A binder for this site had to suit two kinds of chemistry at once. The target, a DUF1249 domain-containing protein from a Gammaproteobacteria bacterium, presented aromatic and aliphatic side chains interspersed with acids, amides and lysines. Covering oily surface is usually favorable, but burying a polar group without a partner carries a cost. No binding was measured, and every structure and outcome here came from a computational prediction.

The target sequence: MKTLPKTSTHLNVCGSNFFKLRKLLQDFEGPRKSFEKSISKNEKVLIKFNLLSKTKHTLTYEVKHIHPEDSLNDFLIRFCVFIDAKMVEVISFQGEKPFPFYIKNKSVLQSSDEKHQQNTFFFDLLENLLTFAEEIIE

The starting binder, a helical miniprotein of 94 residues: SVEEEIERVKREIHRELLRRLAKRLGFSEEQIKEVEGVGEDFEKVRDKLVEIVKKSGLANKDSLFIVYQMPAMFKFQVRRSARRFERAYRAENQ

Here is the predicted structure of the unmutated complex.
């Protein structure tokens, strides 16, 4: 059996991410603007989701994992939720810079493959959070 | 060849990411070499990291989350960085 085209695989990941997000952030379509997840009760929030904007049909969020001591696993992801289509798509990824550094002074366009890699990373992140995280409610 | 350079870059990025992660987790040089000896299979590396973290008394939910996130972060970083290197390398050698 032949593998699905990259575009079809990309759409499947974005659809899966919607349902994982909905499971993780209960009632995220409601009035609550911030969701915090922690693996340990004794630690500050490791992962925070913040609503940035909301329209009738879309939600824009950011999620961050930032450690003050080391940037290796730091990330800031902005993503859009398309409510009617039941899809989530990463719109920006900020984290550890690509290696090697000599290319950071050149304009290099993001490929469609890189966009898919960002949404695949988000898929894995949501799965890890569903497995390990506990919500901190105030 | 371009392909050989890309593969060399992937190995270098993998090694650098692994050493940074191991140092963040508080590993000794001997423990770092132990993990490096597993090779570049993300799941085998993750399993070795888990083993060392637990054996060394460094296990907690934060360190285990970081280790479990390693395959996703390494795959993303290696692939993204190698792709950008390839594009820059090809543009420079035209």
């Amino acid at each position: 059996m032949k593998t699905l085209p990259k575009t079809s695989t990309h759409l499947n990941v974005c659809g899966s991410n919607f349902f994982k997000l909905r499971k993780l952030l209960q009632d995220f379509e409601g009035p609550r603007k911030s969701f915090e997840k922690s693996i340990s009760k004794n630690e500050k929030v490791l992962i925070k989701f913040n609503l940035l904007s909301k329209t009738k049909h879309t939600l824009t969020y950011e999620v961050k994992h930032i450690h003050p001591e080391d940037s290796l696993n730091d990330f800031l992801i902005r993503f859009c939720v398309f409510i009617d289509a039941k899809m989530v798509e990463v719109i920006s990824f900020q984290g550890e810079k690509p290696f090697p550094f000599y290319i950071k002074n050149k304009s290099v366009l993001q490929s469609s493959d890189e966009k898919h890699q960002q949404n695949t990373f988000f898929f894995d992140l949501l799965e890890n959070l569903l497995t390990f995280a506990e919500e901190i409610i105030e | 060849s371009v392909e050989e350079e890309i593969e060399r870059v992937k190995r270098e990025i993998h090694r650098e990411l692994l050493r940074r992660l191991a140092k963040r987790l508080g590993f000794s040089e001997e423990q770092i070499k132990e993990v490096e000896g597993v090779g570049e299979d993300f799941e085998k590396v993750r399993d070795k990291l888990v083993e060392i973290v637990k054996k060394s008394g460094l296990a907690n939910k934060d360190s285990l989350f970081i280790v479990y996130q390693m395959p996703a972060m390494f795959k993303f970083q290696v692939r993204r960085s190698a792709r950008r290197f390839e594009r820059a390398y090809r543009a420079e050698n035209q």

The binder's fourth helix supplied most of the starting interface, with help from its first. In each round, a script applied mutations to the best design so far, called the reference. Mutated residues always belong to the binder.

Round 1 changed arginine 24 to lysine, lysine 61 to serine and arginine 79 to lysine, and predicted affinity decreased. Arg24, on the first helix, had made a salt bridge with target Asp70 and a hydrogen bond to His67. On the fourth helix, Lys61 had rested against target Ile39 and Ser40, and Arg79 against Gln117. The variant could not be placed reliably, so its contacts offered no explanation.

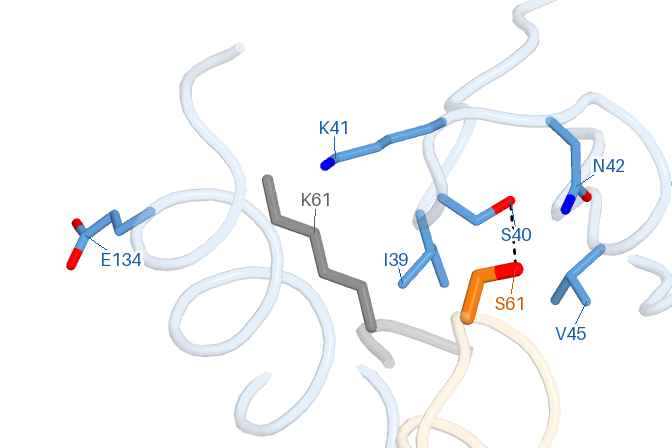
Lysine 61 to serine near target Ile39 and Ser40, with the old side chain gray, the new one orange and target residues blue. Dashes in these pictures mark polar contacts in a single prediction; only those that persist from model to model count as bonds in the text.

Round 2 combined phenylalanine 65 to methionine, phenylalanine 76 to serine and arginine 80 to tyrosine. Predicted affinity decreased sharply. Along the fourth helix, Phe65 had covered target Ile39 and Leu129, Phe76 had met Phe93, Gln117 and Gln118, and Arg80 had hydrogen-bonded to the backbone of Glu96. The binding mode was again uncertain, though losing both rings plausibly removed much nonpolar packing.

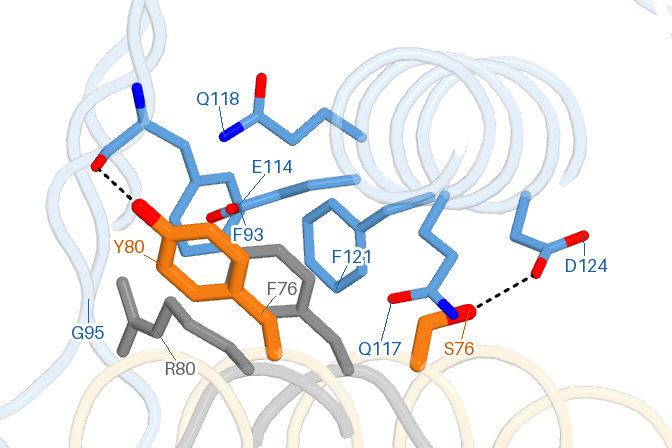
Arginine 80 to tyrosine and phenylalanine 76 to serine, with target Phe93, Glu114, Gln117 and Phe121.

In round 3, methionine 70 to arginine, proline 71 to phenylalanine and methionine 73 to phenylalanine gave a large increase in predicted affinity. Met73 had touched target Asn73 and Phe121, whereas the new ring lay against Phe93, Glu96 and Phe121, a fitting neighborhood for an aromatic group. Binder Arg70 reached target Asn73, where methionine had found no steady partner.

Position 71 made no lasting contact before or after, but proline lacks a backbone amide hydrogen, so replacing it may have steadied the fourth helix. The binder also shifted, bringing its Asp62 against target Lys37 and Ser38. All three mutations entered the reference, with their individual contributions unresolved.

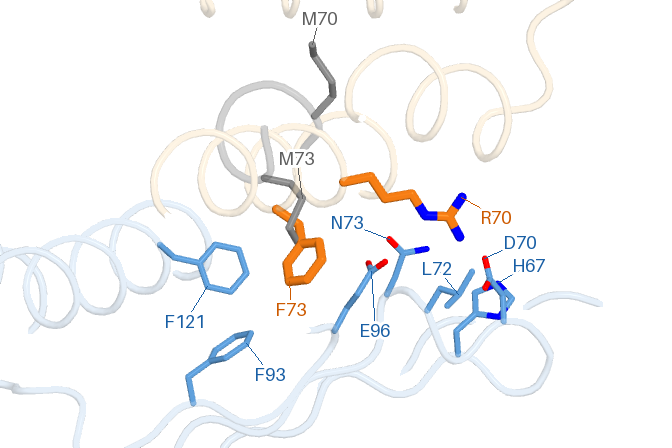
Methionine 73 to phenylalanine and methionine 70 to arginine, with target Asn73, Phe93, Glu96 and Phe121.

Round 4 tried phenylalanine 65 to arginine, isoleucine 66 to leucine and arginine 80 to methionine, and predicted affinity decreased. Phe65 had been nestled among target Lys37, Ile47, Asn128, Leu129 and Phe132. Arginine found backbone hydrogen bonds but left Ile47 and Leu129, suggesting that this pocket suited a nonpolar ring. Binder Leu66 lost isoleucine's packing against target Ile39 and Val45, and Met80 could not keep the bond to the target's Glu96 backbone.

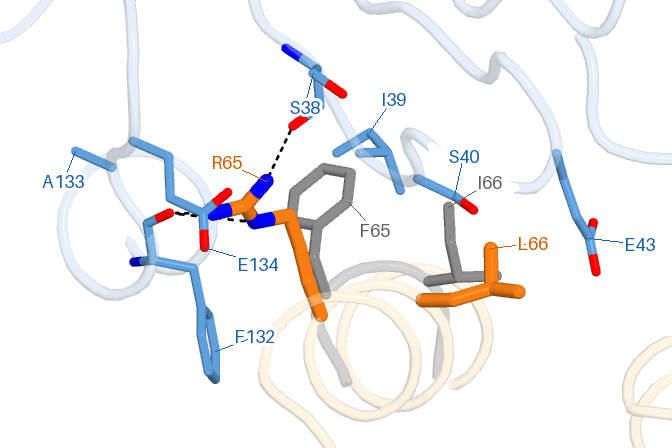
Phenylalanine 65 to arginine and isoleucine 66 to leucine, with target Ser38, Ile39 and Phe132.

With glutamate 16 to methionine, phenylalanine 65 to leucine and glutamine 77 to leucine, round 5 brought a steep decrease in predicted affinity. Leu65 still touched target Phe132 but missed Ile47 and Leu129. Leu77 had no amide to replace glutamine's hydrogen bonds to the backbone of target Glu96 and Lys97. On the first helix, position 16 exchanged target Phe99 for Phe101.

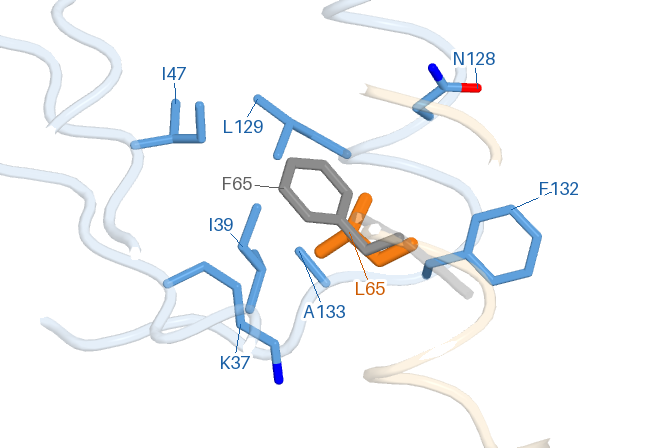
Phenylalanine 65 to leucine, with target Lys37, Ile47, Leu129 and Phe132.

Round 6 introduced arginine 70 to phenylalanine, phenylalanine 76 to tryptophan and arginine 83 to lysine. The decrease in predicted affinity was large. Trp76 kept target Phe93, Gln117 and Phe121 but lost Gln118, perhaps fitting the space less well. Lys83, farther along the same helix, touched target Asp113 without arginine's salt bridge, while binder position 70 moved from target Asn73 to Val45.

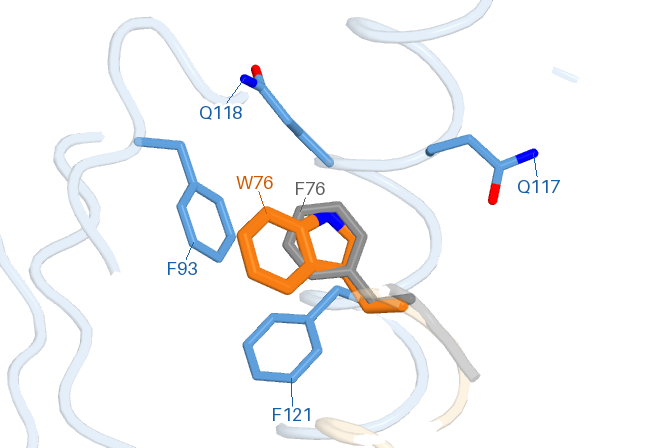
Phenylalanine 76 to tryptophan, with target Phe93, Gln117, Gln118 and Phe121.

Round 7 made phenylalanine 76 to tyrosine, arginine 79 to aspartate and arginine 83 to alanine, and predicted affinity decreased markedly. Tyr76 kept the same target neighbors, although its hydroxyl had no evident hydrogen-bond partner. Ala83 gave up the salt bridge to target Asp113, and Asp79 sat against target Gln117, which arginine had only grazed. Removing positive charge and adding negative charge near an acidic patch was a plausible cost.

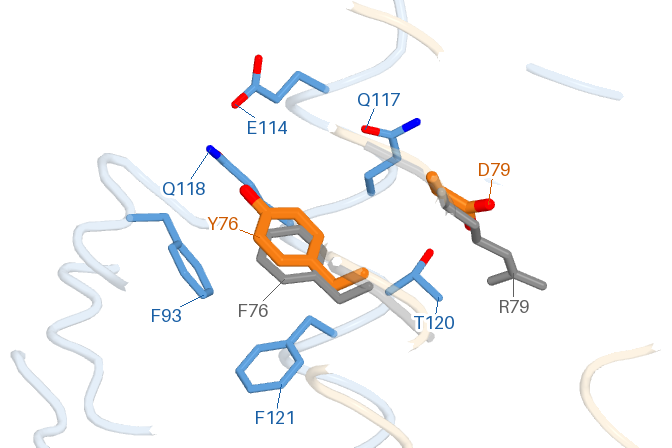
Phenylalanine 76 to tyrosine and arginine 79 to aspartate, with target Phe93, Gln117 and Phe121.

Arginine 24 to methionine, phenylalanine 65 to leucine and arginine 80 to lysine followed in round 8, which decreased predicted affinity substantially. Met24 lay against target Leu72 and Asn73, without the salt bridge that arginine had made to Glu96 in the reference. Leu65 again fell short of target Ile47 and Leu129. Lys80 kept target Pro98 but lost Phe93 and the Glu96 backbone bond, hinting that arginine's flat guanidinium group offered more than charge.

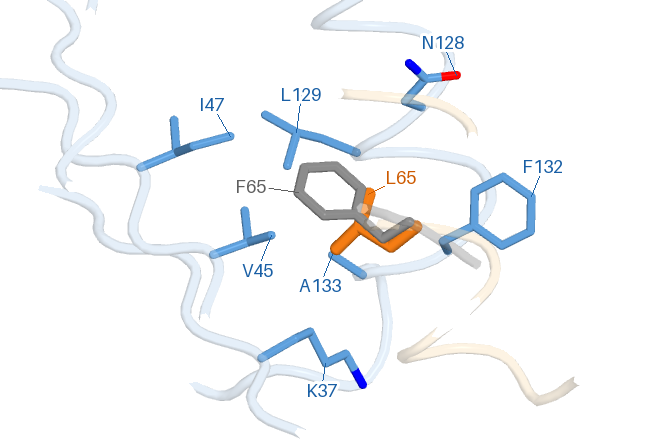
Phenylalanine 65 to leucine, with target Lys37, Ile47, Asn128 and Phe132.

Round 9 took phenylalanine 76 to tyrosine, arginine 79 to glycine and arginine 84 to alanine. Predicted affinity showed a large decrease. Tyr76 once more preserved the ring's contacts, while Ala84 lost both the packing against target Pro98 and the salt bridge with Glu114. Position 79 had little contact to lose, but glycine may have loosened the helix.

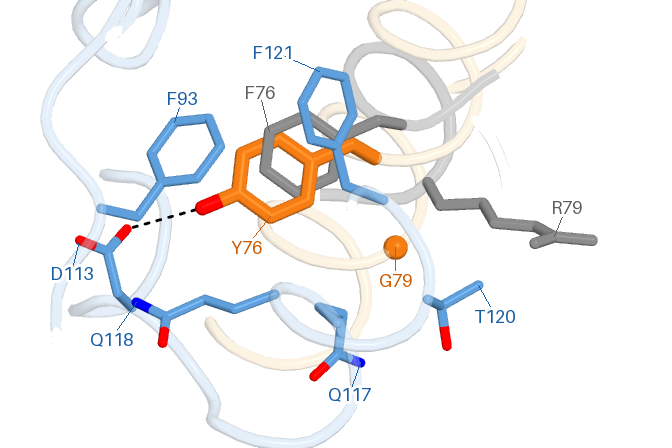
Phenylalanine 76 to tyrosine and arginine 79 to glycine, with target Phe93, Gln117, Thr120 and Phe121.

In round 10, arginine 24 to histidine, tyrosine 68 to isoleucine and glutamine 77 to glutamate decreased predicted affinity heavily. His24 touched target Leu72 but made no salt bridge to Glu96. Ile68 stayed against target Phe132, yet the backbone hydrogen bond from this position to Asn128 disappeared. Glu77 lost glutamine's bonds to the target's Glu96 and Lys97 backbone, as expected if carbonyls there needed a donor that a carboxylate cannot supply.

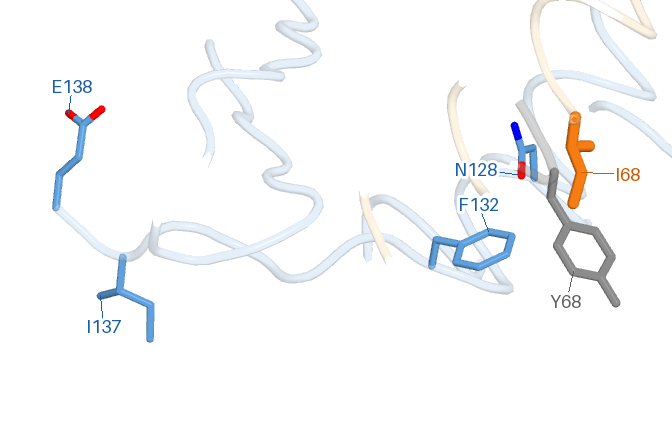
Tyrosine 68 to isoleucine, with target Asn128 and Phe132.

Round 11 tested phenylalanine 65 to tyrosine, arginine 70 to valine and phenylalanine 76 to arginine, and predicted affinity decreased steeply. No dependable arrangement of the complex emerged. Judging from the reference, the mutations would have put a hydroxyl near target Ile47 and Leu129, shortened the side chain that reached Asn73, and brought a charge between Phe93 and Phe121.

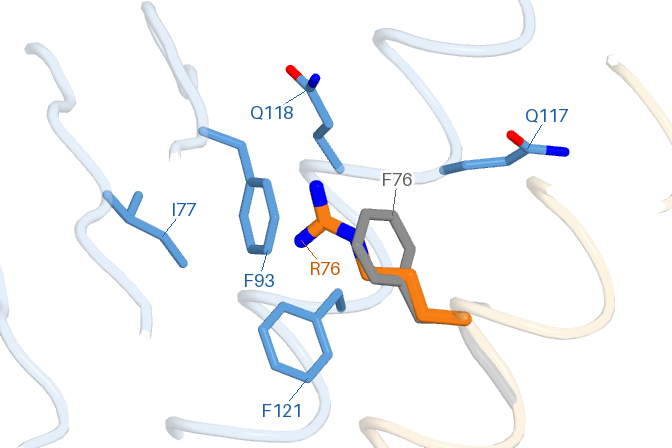
Phenylalanine 76 to arginine, laid onto the earlier design's pose, with target Phe93, Gln117 and Phe121.

Round 12 changed lysine 10 to arginine, glutamate 16 to phenylalanine and lysine 55 to arginine. Predicted affinity increased. Positions 10 and 55, on the first and third helices, had no steady target partner in either form. Position 16 met target Phe99 both times, but now with a ring, probably a better match than a carboxylate. Nearby, binder Ile13 gained target Phe101 and Arg20 gained Leu72, although binder Phe73 traded target Phe93 for Asn73. The three mutations, never tested separately, were carried into the new reference.

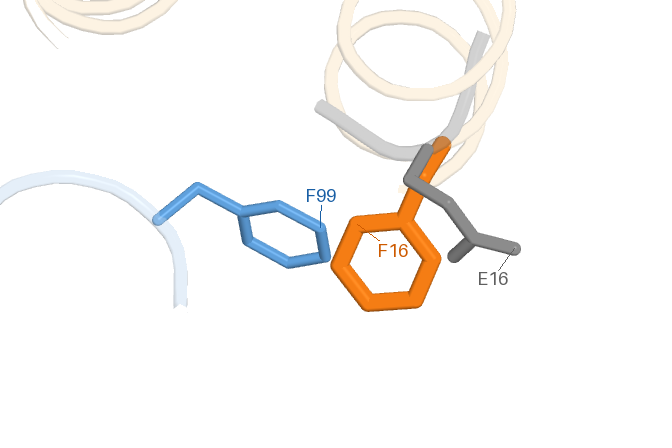
Glutamate 16 to phenylalanine, with target Phe99.

Glutamate 12 to tyrosine, arginine 70 to lysine and glutamate 92 to methionine left predicted affinity essentially unchanged in round 13. Tyr12, on the first helix, picked up target Phe99, but binder Ile13 lost Phe101. Lys70 hydrogen-bonded to target Asn73, which arginine had been only brushing, and position 92 lost a faint contact with target Lys106. Gains and losses may have cancelled, and the reference was kept.

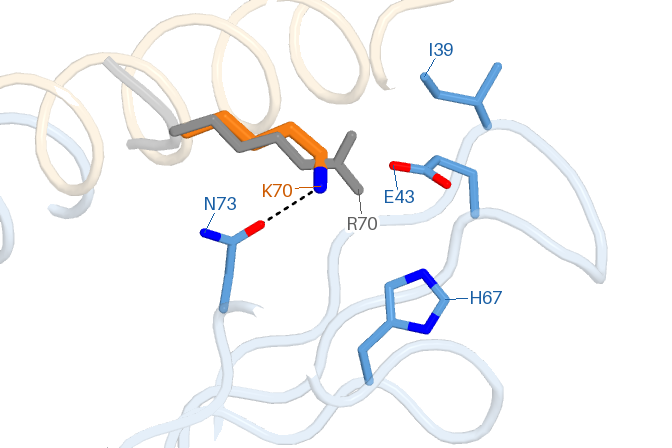
Arginine 70 to lysine, with target Ile39, His67 and Asn73.

Round 14 combined alanine 72 to tyrosine, phenylalanine 73 to tryptophan and arginine 80 to tyrosine, for a pronounced decrease in predicted affinity. Tyr72 added target Asn128 to alanine's partners, Phe121 and Asp124, and Trp73 reached target Phe75 and Phe93. Tyr80 abandoned the target's Glu96 backbone for Gln110 and Gln118. Meanwhile, binder Lys75 lost its salt bridge to target Asp124, and binder Gln69 left Leu125. The extra bulk may have disturbed the helix's seating.

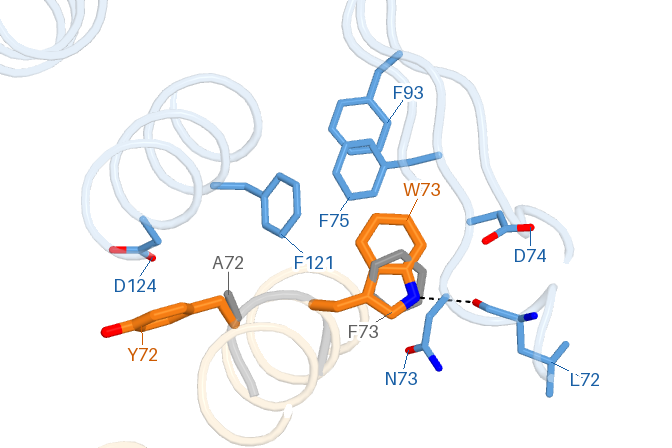
Phenylalanine 73 to tryptophan and alanine 72 to tyrosine, with target Phe75, Phe93, Phe121 and Asp124.

Round 15 made arginine 20 to tyrosine, arginine 79 to asparagine and arginine 83 to glutamine, and predicted affinity decreased greatly. Tyr20 kept target Leu72 but lost the salt bridge with Glu96, which paired with binder Arg80 and Arg84 instead. Gln83 replaced the salt bridge to target Asp113 with hydrogen bonds, and Asn79 remained peripheral. Neutral side chains seemed a poor exchange beside these acids.

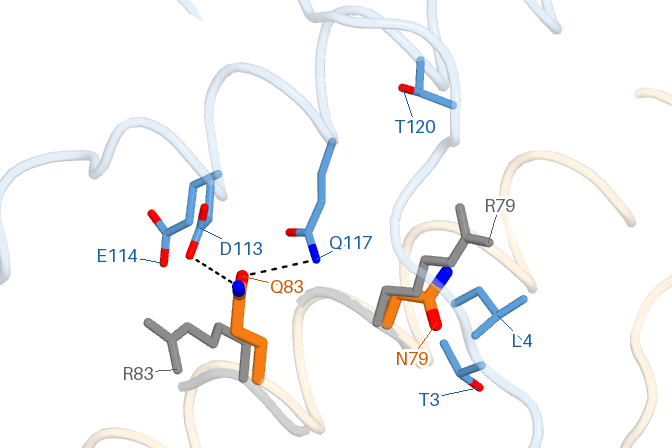
Arginine 83 to glutamine and arginine 79 to asparagine, with target Asp113, Glu114 and Gln117.

In round 16, lysine 61 to leucine, alanine 72 to glycine and arginine 79 to glutamine produced a large decrease in predicted affinity. Without alanine's methyl group, Gly72 only skimmed target Phe121 and no longer met Asp124. Leu61 was as marginal as lysine beside target Phe132, and Gln79 made a backbone hydrogen bond to target Gln117. Lost packing and a more flexible helix could both have contributed.

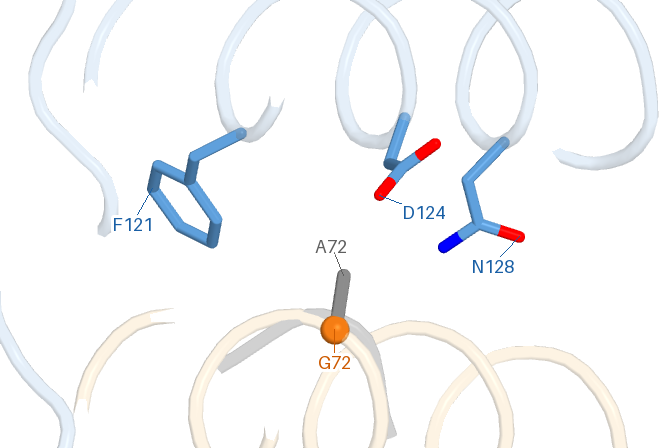
Alanine 72 to glycine, with target Phe121, Asp124 and Asn128.

Round 17 tried arginine 10 to isoleucine, arginine 70 to leucine and arginine 80 to leucine. Predicted affinity decreased. Position 10 stayed clear of the target, and Leu70 rested against target Asn73. Leu80 left target Phe93, Pro98 and the Glu96 backbone for Glu114 and Gln117, while binder Gln77 lost its bond to the Lys97 backbone. A weaker hold on this target loop was a likely cause.

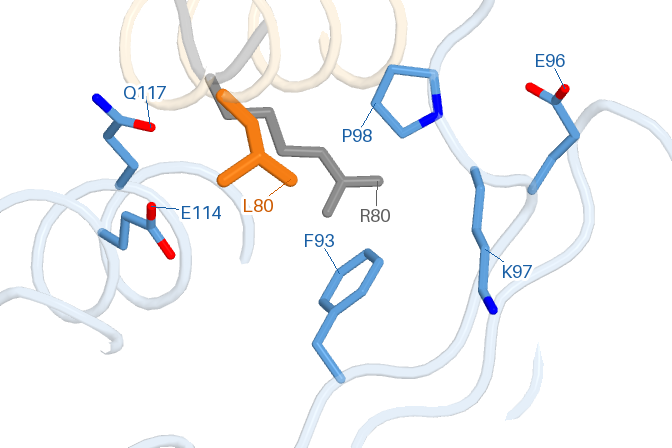
Arginine 80 to leucine, with target Phe93, Glu96, Pro98 and Glu114.

Round 18 introduced phenylalanine 16 to leucine, tyrosine 68 to histidine and glutamate 92 to glutamine, and predicted affinity decreased sharply. Phe16 and Tyr68 had lain against target Phe99 and Phe132, respectively, while Glu92 had hardly reached Lys106. Smaller side chains might have covered those rings less well, but the modelled complex was too uncertain to show it.

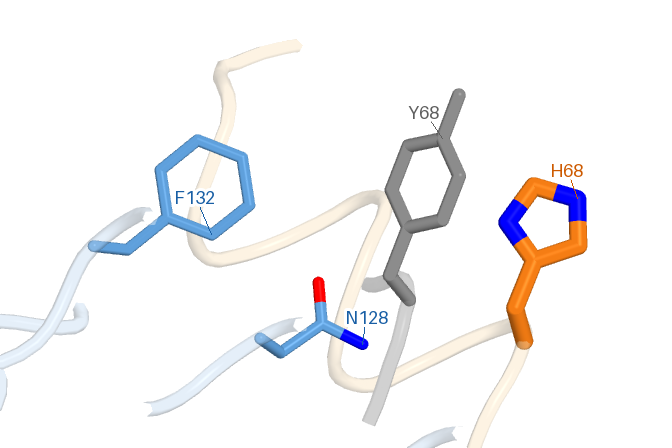
Tyrosine 68 to histidine, with target Asn128 and Phe132.

The best design overall was the reference from round 12, which also carried the round 3 mutations. Its interface was confidently modelled, and its predicted affinity showed a large increase over the start.

Its sequence: SVEEEIERVRREIHRFLLRRLAKRLGFSEEQIKEVEGVGEDFEKVRDKLVEIVKRSGLANKDSLFIVYQRFAFFKFQVRRSARRFERAYRAENQ

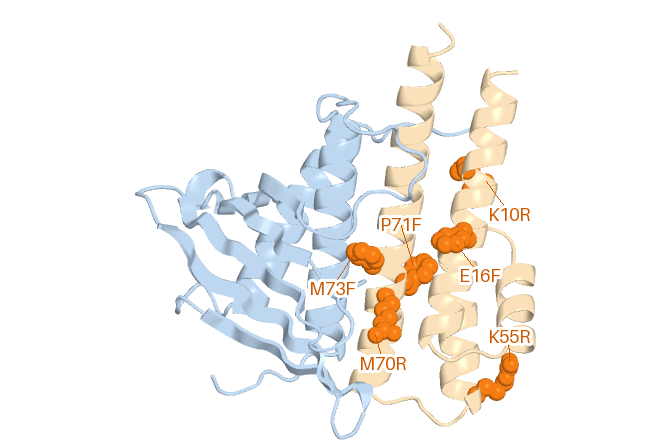
The whole final complex, with the target pale blue, the binder pale orange and side chains that differ from the start as orange spheres.

Because mutations came in groups, preferences at single positions remained inferences. The predictions favored a fourth helix with phenylalanine at 65 against target Ile47, Leu129 and Phe132, and at 73 and 76 around target Phe121. They also favored binder Tyr68 against target Phe132, a small alanine at 72 and no proline at 71. On the first helix, nonpolar Ile13 and Phe16 suited target Phe99.

Around that core, the predictions favored hydrogen-bond donors at binder Gln77 and Arg80 for the target's Glu96 and Lys97 backbone. Arginines at binder positions 20, 24 and 83 suited target Glu96, Asp70 and Asp113, respectively. Arg79 and Arg84 also seemed worth keeping, although the sparse contacts of Arg79 did not explain why. The changes to avoid, by these predictions, were shrinking, enlarging or adding polarity to the core rings, putting glycine in the fourth helix, and removing the donors and charges that faced the target's backbone and acids.